# Edits to a nanobody modelled against the cell division protein ZapA

The target was the cell division protein ZapA from Erythrobacteraceae, and the sequence used may represent a single domain. The binder was a 124-residue nanobody (VHH), numbered sequentially rather than by an antibody scheme.

Target sequence: MAGKAAPEIYRHSTDVQILCTRARSLARAIDTAADEALGEESPELRRRALSLIVDFASMIEREAEDAIAKAERIEILSRAIKPVAEEEQ

Starting nanobody: QVQLQESGGGLVQAGGSLRLSCTVSGRIFSTDPMGWFRQAAGKGREFVAAMIWFVDLTYHTDSVKGRFTISKDSAKNTMYLQMNSLKPEDTAVYYCAHILYFFGGTRREDYYNWGQGTQVTVSS

Modelled complex:
């Protein structure tokens, strides 16, 4: 019965879009933090900005891992939705 | 040095709403993370929500997702936590935080600059 898979596929696909958008925003935050670090004269504040860049990169990795998991779930659910023509291939 | 002052706590019945405010003074970089933490009696501080000041990014712990919304007013240098559908389990002292380091160092107190806290009590 493929009827339950389609709403879940849609939900996971939406989640992937959100996670990728968030990862892109984090990458832009890294660019901004790098600019602030390059212009910062205080060694302490510069070190903090660099540490924050490392944190944003770790958050991107976690967002990407979650997106990969959602994509894998979509793949599994997509096998449960087989039109008769696709099944014959 | 960043100074943080929370307000808006109080007593509320389950299902009710409160809005917490955190007024920030001092220097904040445009990508500085700011957040809310809470501490129930006898427990450690737990993460509630965070935002990156000038990027449209917010994070919420799972137990408050859909019920709590973090936001800001940059003109007033103020961060908010809108808390809806409150539960007795949300009872805690709520702290505003300027997050200095997420993952560096060996002591948690070195990673956060805290406000004094505001009590939220949710009666059943």
């Amino acid at each position: 019965m493929a009827g339950k898979a389609a709403p879940e596929i849609y939900r996971h696909s939406t989640d992937v879009q959100i996670l990728c958008t968030r990862a892109r925003s984090l990458a832009r935050a890294i660019d901004t933090a790098a600019d602030e670090a390059l212009g910062e004269e205080s060694p302490e504040l510069r070190r903090r900005a660099l540490s924050l860049i490392v944190d944003f990169a770790s958050m991107i990795e976690r967002e990407a891992e979650d997106a990969i998991a959602k994509a894998e779930r979509i793949e599994i659910l997509s096998r449960a939705i087989k039109p008769v023509a696709e099944e014959e291939q | 040095q960043v100074q943080l002052q929370e307000s808006g706590g109080g007593l509320v019945q389950a299902g009710g709403s409160l809005r917490l405010s955190c007024t920030v003074s001092g220097r904040i970089f445009s990508t500085d993370p700011m957040g809310w933490f809470r501490q129930a009696a006898g427990k450690g501080r737990e993460f509630v929500a965070a935002m990156i000041w000038f990027v449209d990014l917010t994070y919420h712990t799972d137990s408050v997702k859909g019920r709590f919304t973090i936001s800001k007013d940059s003109a007033k240098n103020t961060m908010y936590l809108q808390m809806n559908s409150l539960k007795p389990e949300d009872t805690a002292v709520y702290y505003c935080a300027h997050i200095l380091y997420f993952f560096g160092g060996t002591r948690r107190e070195d990673y956060y600059n805290w406000g004094q806290g505001t009590q939220v009590t949710v009666s059943s």

The site was a largely helical surface of the target. It included the hydrophobic residues Leu26, Ala29, Leu45, Leu52, Phe56 and Met59, along with the charged residues Arg22, Glu36, Glu40, Arg48 and Asp55. All structures and binding outcomes were computed, and none was measured. Each variant was built from the best design so far, called the current lead, and compared with it. Every edit was on the binder.

## Ser30His, Thr31Ala, Tyr101Lys and Phe103Gly

Once these four edits were made, the binder was predicted to grip the target more tightly than the starting design did. In CDR1, His30 kept the backbone hydrogen bond to target Glu36 and replaced the serine's other hydrogen bond with packing. Thr31 had rested against target Ala29, Thr32 and Phe56, whereas the smaller Ala31 lay against Thr32 and Ala33 and added a backbone bond to Glu36.

In CDR3, Lys101 only grazed target Ser51, where the tyrosine had packed, and Asp55. Gly103 gave up the phenylalanine's contacts with target Asp55, Ser58 and Arg62. Binder Phe29, Pro33 and Ile52 gained packing on target Ala49, Phe56 and Ala29, respectively. Closer seating of CDR1 may have outweighed the CDR3 losses, although no edit was isolated. All four were carried forward.

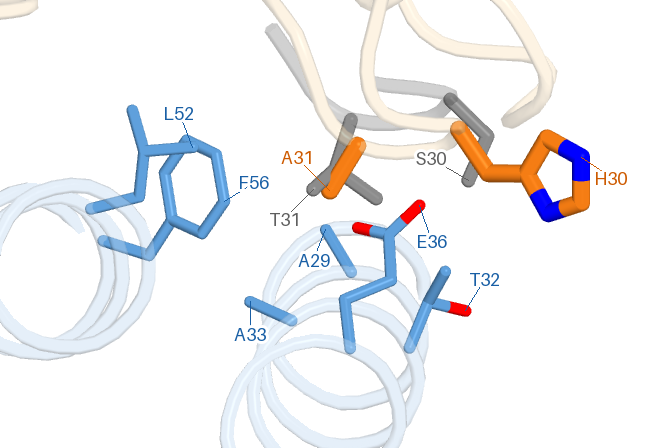
Thr31Ala and Ser30His are shown with target Ala29, Thr32, Ala33, Glu36, Leu52 and Phe56, with old side chains in gray, new ones in orange and target residues in blue. The close-ups each come from a single predicted structure, whose polar contacts are dashed; the discussion ignores those that don't recur across predictions.

## Arg27Leu, Leu57Met, Thr58Asp and Phe102Ile

Against the current lead, this combination likely lost on predicted binding. It could not be placed reliably on the target, so only the old contacts offered clues. Binder Arg27 had formed a salt bridge with target Glu40, which leucine cannot do. Binder Leu57 had packed against target Arg22, Ser25 and Leu26, while Thr58 had only brushed Arg22. Binder Phe102 had covered target Asp55, Phe56 and Met59. Losing the charge pair or the aromatic ring could have accounted for the result, and the edits were dropped.

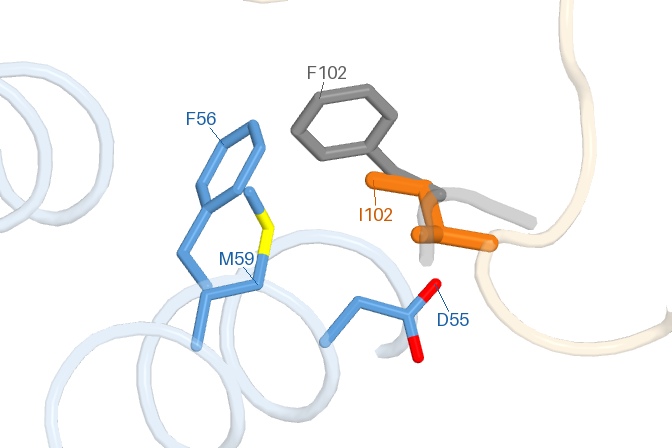
Phe102Ile is shown with target Asp55, Phe56 and Met59.

## Phe29Asn

The Phe29Asn variant probably bound the target far worse, according to the prediction. In the current lead, this CDR1 ring lay against target Glu36, Leu45, Arg48 and Ala49. Asparagine is smaller and polar, a poor substitute against nonpolar side chains and the aliphatic stems of charged ones. No dependable pose remained after this single edit, suggesting that the ring was an anchor. Phe29 was retained.

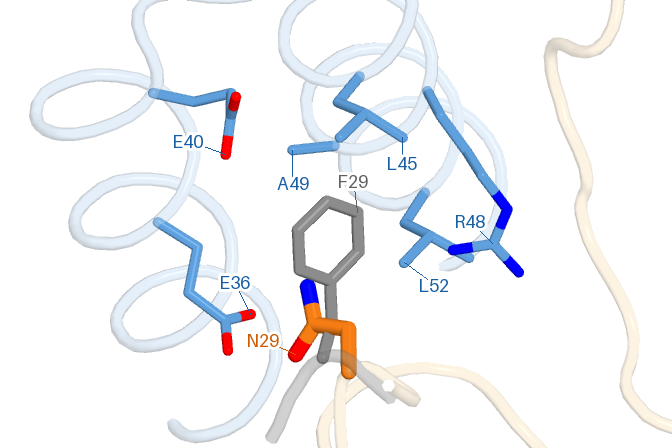
Phe29Asn, laid onto the earlier design's pose, is shown with target Glu36, Glu40, Leu45, Arg48, Ala49 and Leu52.

## Leu100Gln

Leu100Gln on the binder sent predicted binding sharply down relative to the current lead. This CDR3 leucine had made only glancing contact with target Arg48, Leu52 and Asp55, yet the variant had no convincing pose. Those contacts did not explain so large an effect. The leucine may have supported the loop or shielded the interface from water, and it was kept.

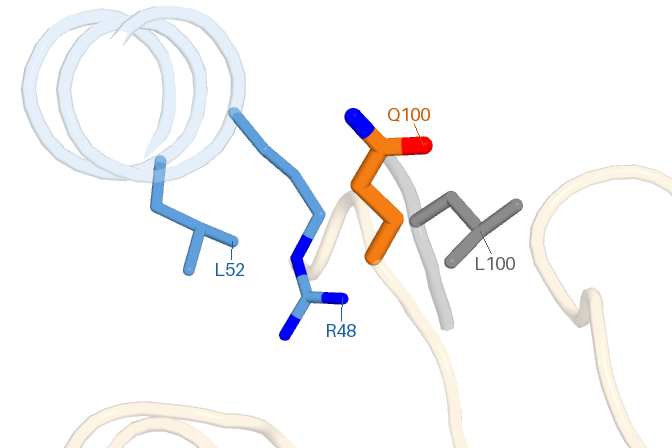
Leu100Gln is shown with target Arg48 and Leu52.

## Pro33Leu, Tyr59Trp, Ile99Asp and Lys101Asn

With these edits in place, the binder was expected to hold the target far more loosely than the current lead did. Binder Pro33 had packed on target Leu52 and Phe56, and binder Tyr59 had lain against target Arg22 and Met59 while hydrogen bonding to Glu63. In CDR3, Ile99 had made a backbone bond to target Arg48, and Lys101 had been marginal. Placing aspartate at a hydrophobic position might have disturbed that loop, but without a reliable pose the cause stayed open. The set was discarded.

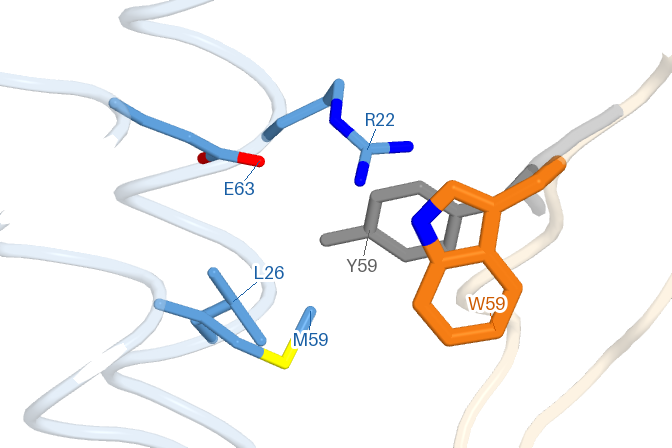
Tyr59Trp is shown with target Arg22, Leu26, Met59 and Glu63.

## His30Ser, Ala31Thr, Leu100Arg and Lys101Phe

Compared with the current lead, these edits likely lost heavily on computed binding. The first two restored the starting residues at positions whose backbones both bonded to target Glu36. Binder Arg100 introduced a positive charge where leucine had grazed target Arg48, a possible source of repulsion, and Phe101 removed one near target Asp55. The complex was too uncertain to separate these effects, and nothing was carried forward.

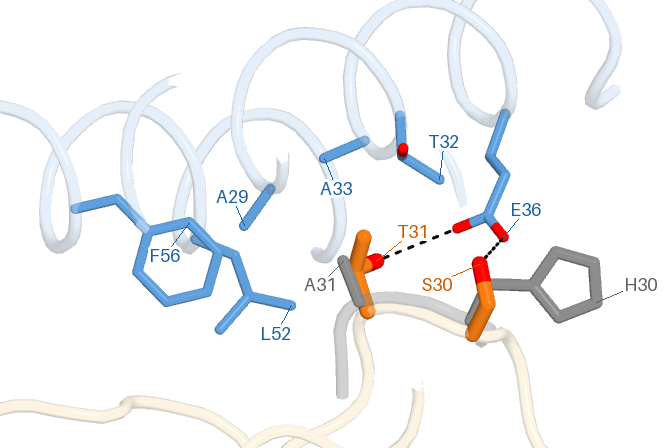
Ala31Thr and His30Ser are shown with target Ala29, Thr32, Ala33, Glu36, Leu52 and Phe56.

## His30Ser, Pro33Ile, Lys101Gly and Gly103Phe

This variant was modelled as probably binding the target much worse. The CDR1 edits replaced residues that had touched target Glu36 (binder His30) and target Leu52 and Phe56 (binder Pro33). The CDR3 edits affected positions with little or no contact, but moving a glycine from 103 to 101 could have changed the loop's preferred shape. No trustworthy pose emerged to test that idea, and the current lead stood.

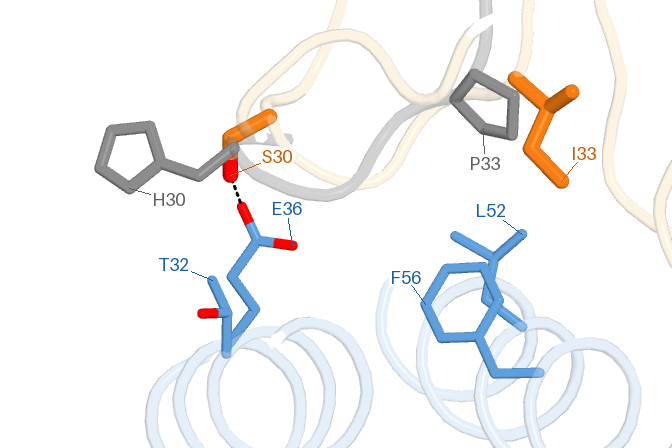
His30Ser and Pro33Ile are shown with target Thr32, Glu36, Leu52 and Phe56.

## Tyr59Ser, Ile99Ala, Lys101Tyr and Phe102Met

These four edits brought predicted binding far below that of the current lead. Serine lacked the reach of binder Tyr59 toward target Met59 and Glu63, and flexible methionine replaced the ring of binder Phe102 over target Phe56 and Met59. Ala99 also removed bulk from CDR3, while Tyr101 restored a starting residue. Reduced packing was a plausible cause, although the binder's placement was unresolved. The edits were not kept.

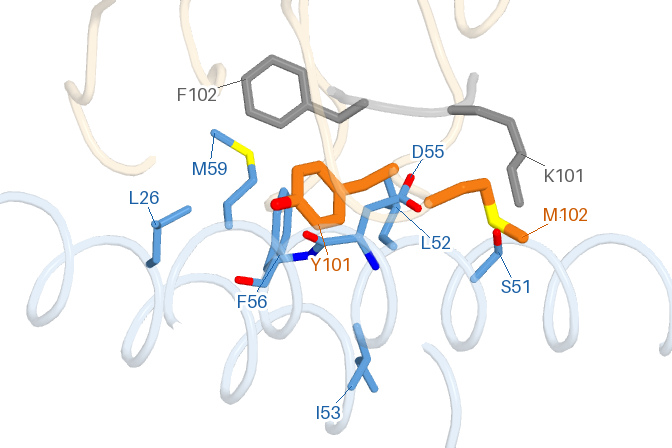
Lys101Tyr and Phe102Met, laid onto the earlier design's pose, are shown with target Leu26, Ser51, Leu52, Ile53, Asp55, Phe56 and Met59.

## Val55Thr, Leu57Ser, Leu100Phe and Phe102Arg

Once these edits were made, the predicted grip on the target was far looser than the current lead's. In CDR2, Val55 had packed on target Ser25 and Ala29, and Leu57 on target Arg22, Ser25 and Leu26. Both became polar. In CDR3, position 100 grew bulkier, and Arg102 put a charge where a ring had met target Phe56 and Met59. Burying polar groups without partners is costly, which may explain why no credible pose was found. The variant was set aside.

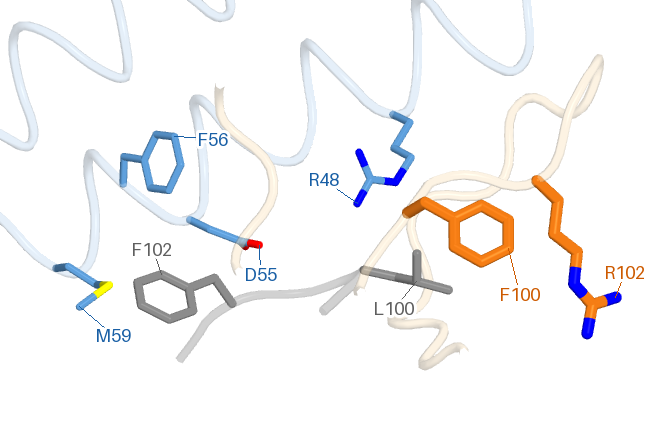
Phe102Arg and Leu100Phe, laid onto the earlier design's pose, are shown with target Arg48, Asp55, Phe56 and Met59.

## His30Ala

Against the current lead, His30Ala likely tied on predicted binding. Alanine lost the histidine's packing against target Glu36 but preserved the backbone hydrogen bond. The main chain therefore seemed to matter more than the side chain at this CDR1 position. His30 stayed in the current lead.

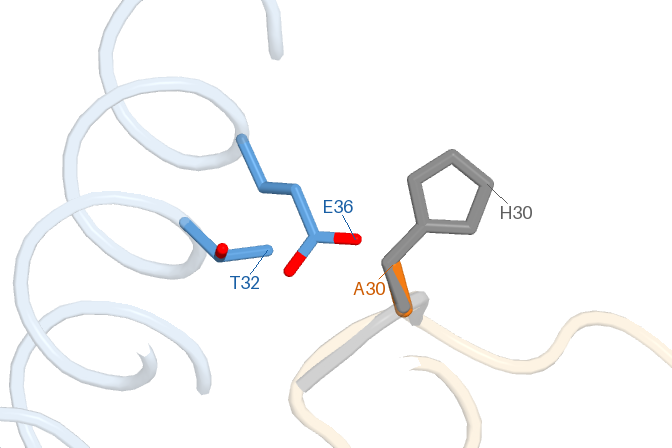
His30Ala is shown with target Thr32 and Glu36.

## Ala31Thr, Met34Leu, Ile52Asn and Lys101Phe

The variant carrying these edits probably bound far worse in the model. Threonine added a branch where binder Ala31 had fitted against target Thr32 and Ala33. Asparagine put a polar amide where binder Ile52 had packed on target Ala29 and Phe56. Binder Met34 had made no lasting contact, and Lys101 very little. Either of the first two changes in packing could have contributed, but the pose was undetermined. None of the four was adopted.

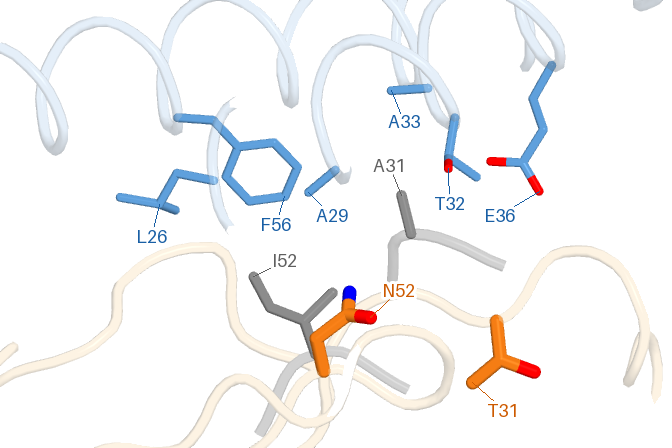
Ala31Thr and Ile52Asn, laid onto the earlier design's pose, are shown with target Leu26, Ala29, Thr32, Ala33, Glu36 and Phe56.

## Phe54Gly

Phe54Gly on the binder moved predicted binding up relative to the current lead. Neither residue at this CDR2 position touched the target consistently. Its neighbors shifted, however: binder Val55 gained packing on target Arg28, and binder Asp56 gained a backbone bond to target Ser25. Meanwhile, binder Phe29 lost contact with target Arg48 and Ala49, and binder Ile52 with target Ala29. The effect appeared indirect, perhaps because glycine allowed the loop to settle differently. This variant became the current lead.

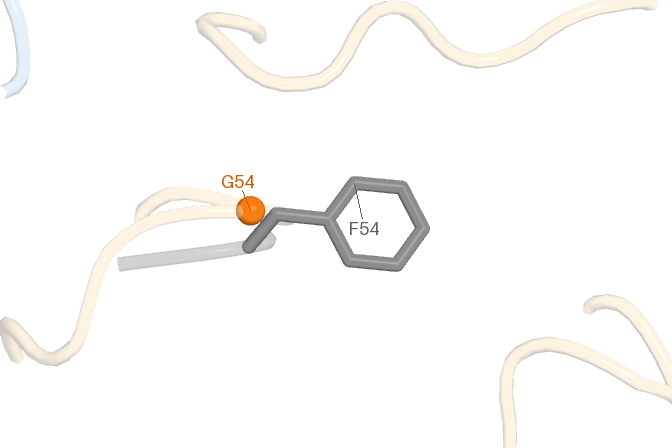
Phe54Gly is shown with no target residue close enough to be drawn.

## Tyr59Trp

With Tyr59Trp alone, the binder was expected to grip the target about as tightly as the current lead did. Tryptophan kept the packing on target Met59 but lost the tyrosine's contact with Arg22 and hydrogen bond to Glu63. Binder Thr58 gained a backbone bond to target Arg22, while binder His30 and Lys101 lost packing on target Glu36 and Asp55, respectively. The tie suggested that the Glu63 bond was dispensable. Tyr59 remained for the next variant.

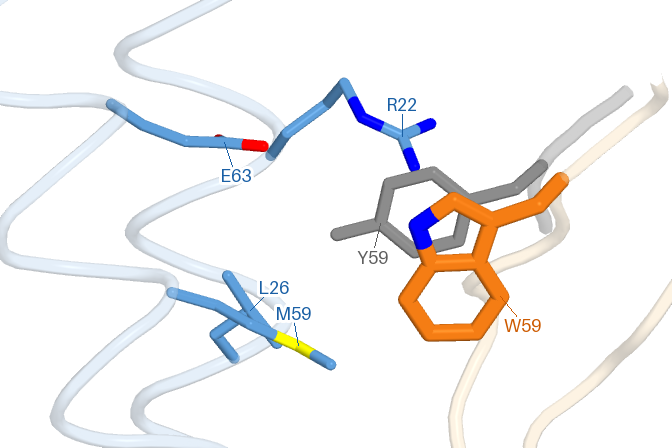
Tyr59Trp is shown with target Arg22, Leu26, Met59 and Glu63.

## Ala31Asn

Set against the current lead, Ala31Asn likely lost by a wide margin in predicted binding. Alanine had sat against target Thr32 and Ala33 with its backbone bonded to Glu36, and the variant could not be positioned with confidence. A larger polar side chain probably fitted this close approach poorly. The threonine of the starting design had been accommodated, so some extra bulk was evidently possible. Ala31 was retained.

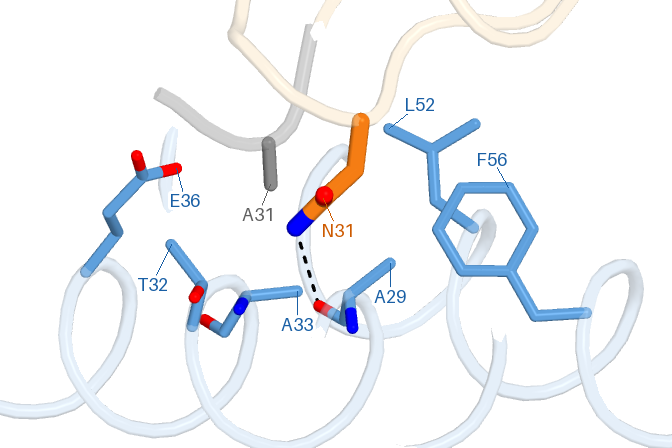
Ala31Asn is shown with target Ala29, Thr32, Ala33, Glu36, Leu52 and Phe56.

## Pro33Ile, Met34Leu, Tyr59Trp and Thr106Pro

This variant was computed to bind the target better, probably. Binder Pro33 had by now touched only target Leu52, whereas isoleucine reached both Leu52 and Phe56. Binder Trp59 again packed on target Met59 without the Arg22 and Glu63 contacts. Binder positions 34 and 106 had no stable contact before or after.

Elsewhere, binder Phe29 recovered target Arg48 and Ala49, and binder Arg27 gained a backbone bond to Arg48. Binder His98 lost its hydrogen bond to that arginine, and the contacts of binder Val55 with target Arg28 and binder Asp56 with target Ser25 disappeared. Fuller hydrophobic packing was a plausible explanation, but no single edit could be credited. Tyr59Trp alone had tied, and Pro33Ile and Met34Leu had each appeared in unfavorable combinations. All four were carried forward.

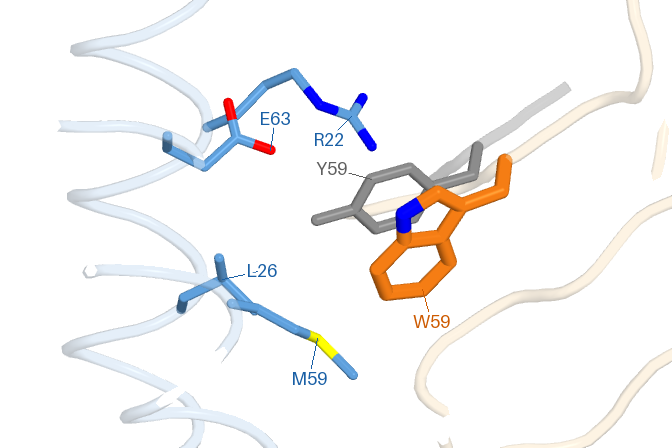
Tyr59Trp is shown with target Arg22, Leu26, Met59 and Glu63.

## Arg27Tyr, Ile28Leu, Asp32Ala and Thr58Ser

These edits took predicted binding down from that of the current lead. Binder Tyr27 merely grazed target Glu36, giving up the arginine's salt bridge to Glu40 and backbone bond to Arg48. Binder Ala32 brushed target Leu52 in place of the aspartate's salt bridge to Arg48. Binder Leu28 and His98 also lost contact with target Arg48, while Ser58 preserved the backbone bond to target Arg22. Removing two charge pairs was the likeliest cause, though neither was tested alone. The edits were rejected.

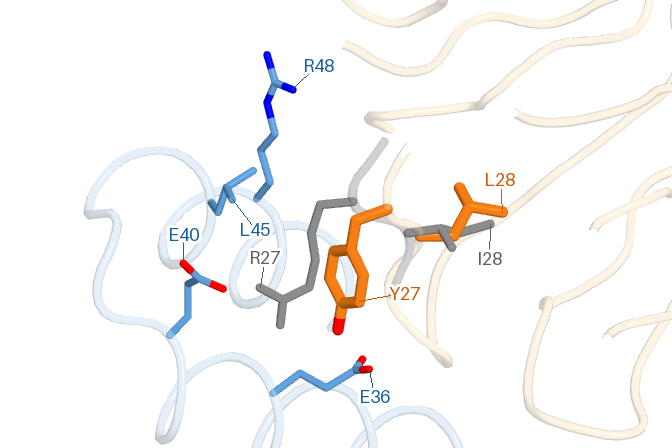
Arg27Tyr and Ile28Leu are shown with target Glu36, Glu40, Leu45 and Arg48.

## Final design

The best design overall carried Ser30His, Thr31Ala, Pro33Ile, Met34Leu, Phe54Gly, Tyr59Trp, Tyr101Lys, Phe103Gly and Thr106Pro. It was predicted to bind far better than the starting nanobody, with a confidently modelled interface in which binder Lys101 formed a salt bridge with target Asp55.

Final sequence: QVQLQESGGGLVQAGGSLRLSCTVSGRIFHADILGWFRQAAGKGREFVAAMIWGVDLTWHTDSVKGRFTISKDSAKNTMYLQMNSLKPEDTAVYYCAHILKFGGGPRREDYYNWGQGTQVTVSS

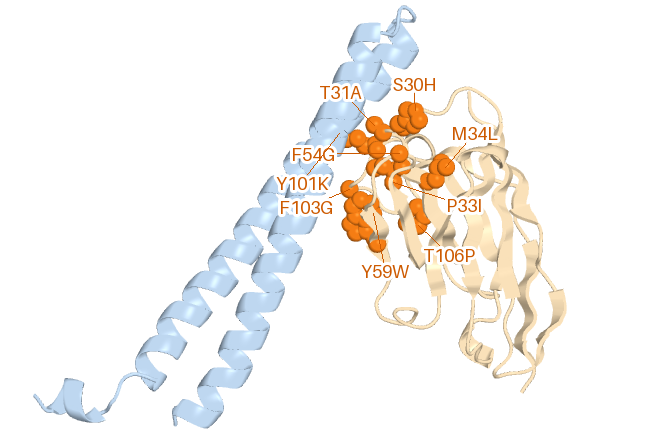
The whole final complex is shown with the target in pale blue, the binder in pale orange and side chains that differ from the start as orange spheres.

## What the predictions favored at this site

The predictions favored hydrophobic packing along the target's helices. Single edits pointed to an aromatic ring at binder position 29, against target Leu45, Arg48 and Ala49, a small residue at 31, against target Thr32 and Ala33, and leucine over glutamine at 100. With less direct support, they favored nonpolar side chains at binder positions 33 and 52 for target Leu52 and Phe56, at 55 and 57 for target Ala29 and Leu26, and aromatic rings at 59 and 102 for target Met59.

Around this packing, the best model paired binder Arg27, Asp32 and Lys101 with target Glu40, Arg48 and Asp55, respectively, and the backbone of binder positions 30 and 31 bonded to target Glu36. Position 30 accepted histidine or alanine, position 59 accepted tyrosine or tryptophan, and glycine was preferred to phenylalanine at 54. The predictions argued against polar replacements at binder positions 29, 31 and 100 and, more tentatively, against making the CDR2 packing residues polar or removing the CDR1 salt bridges.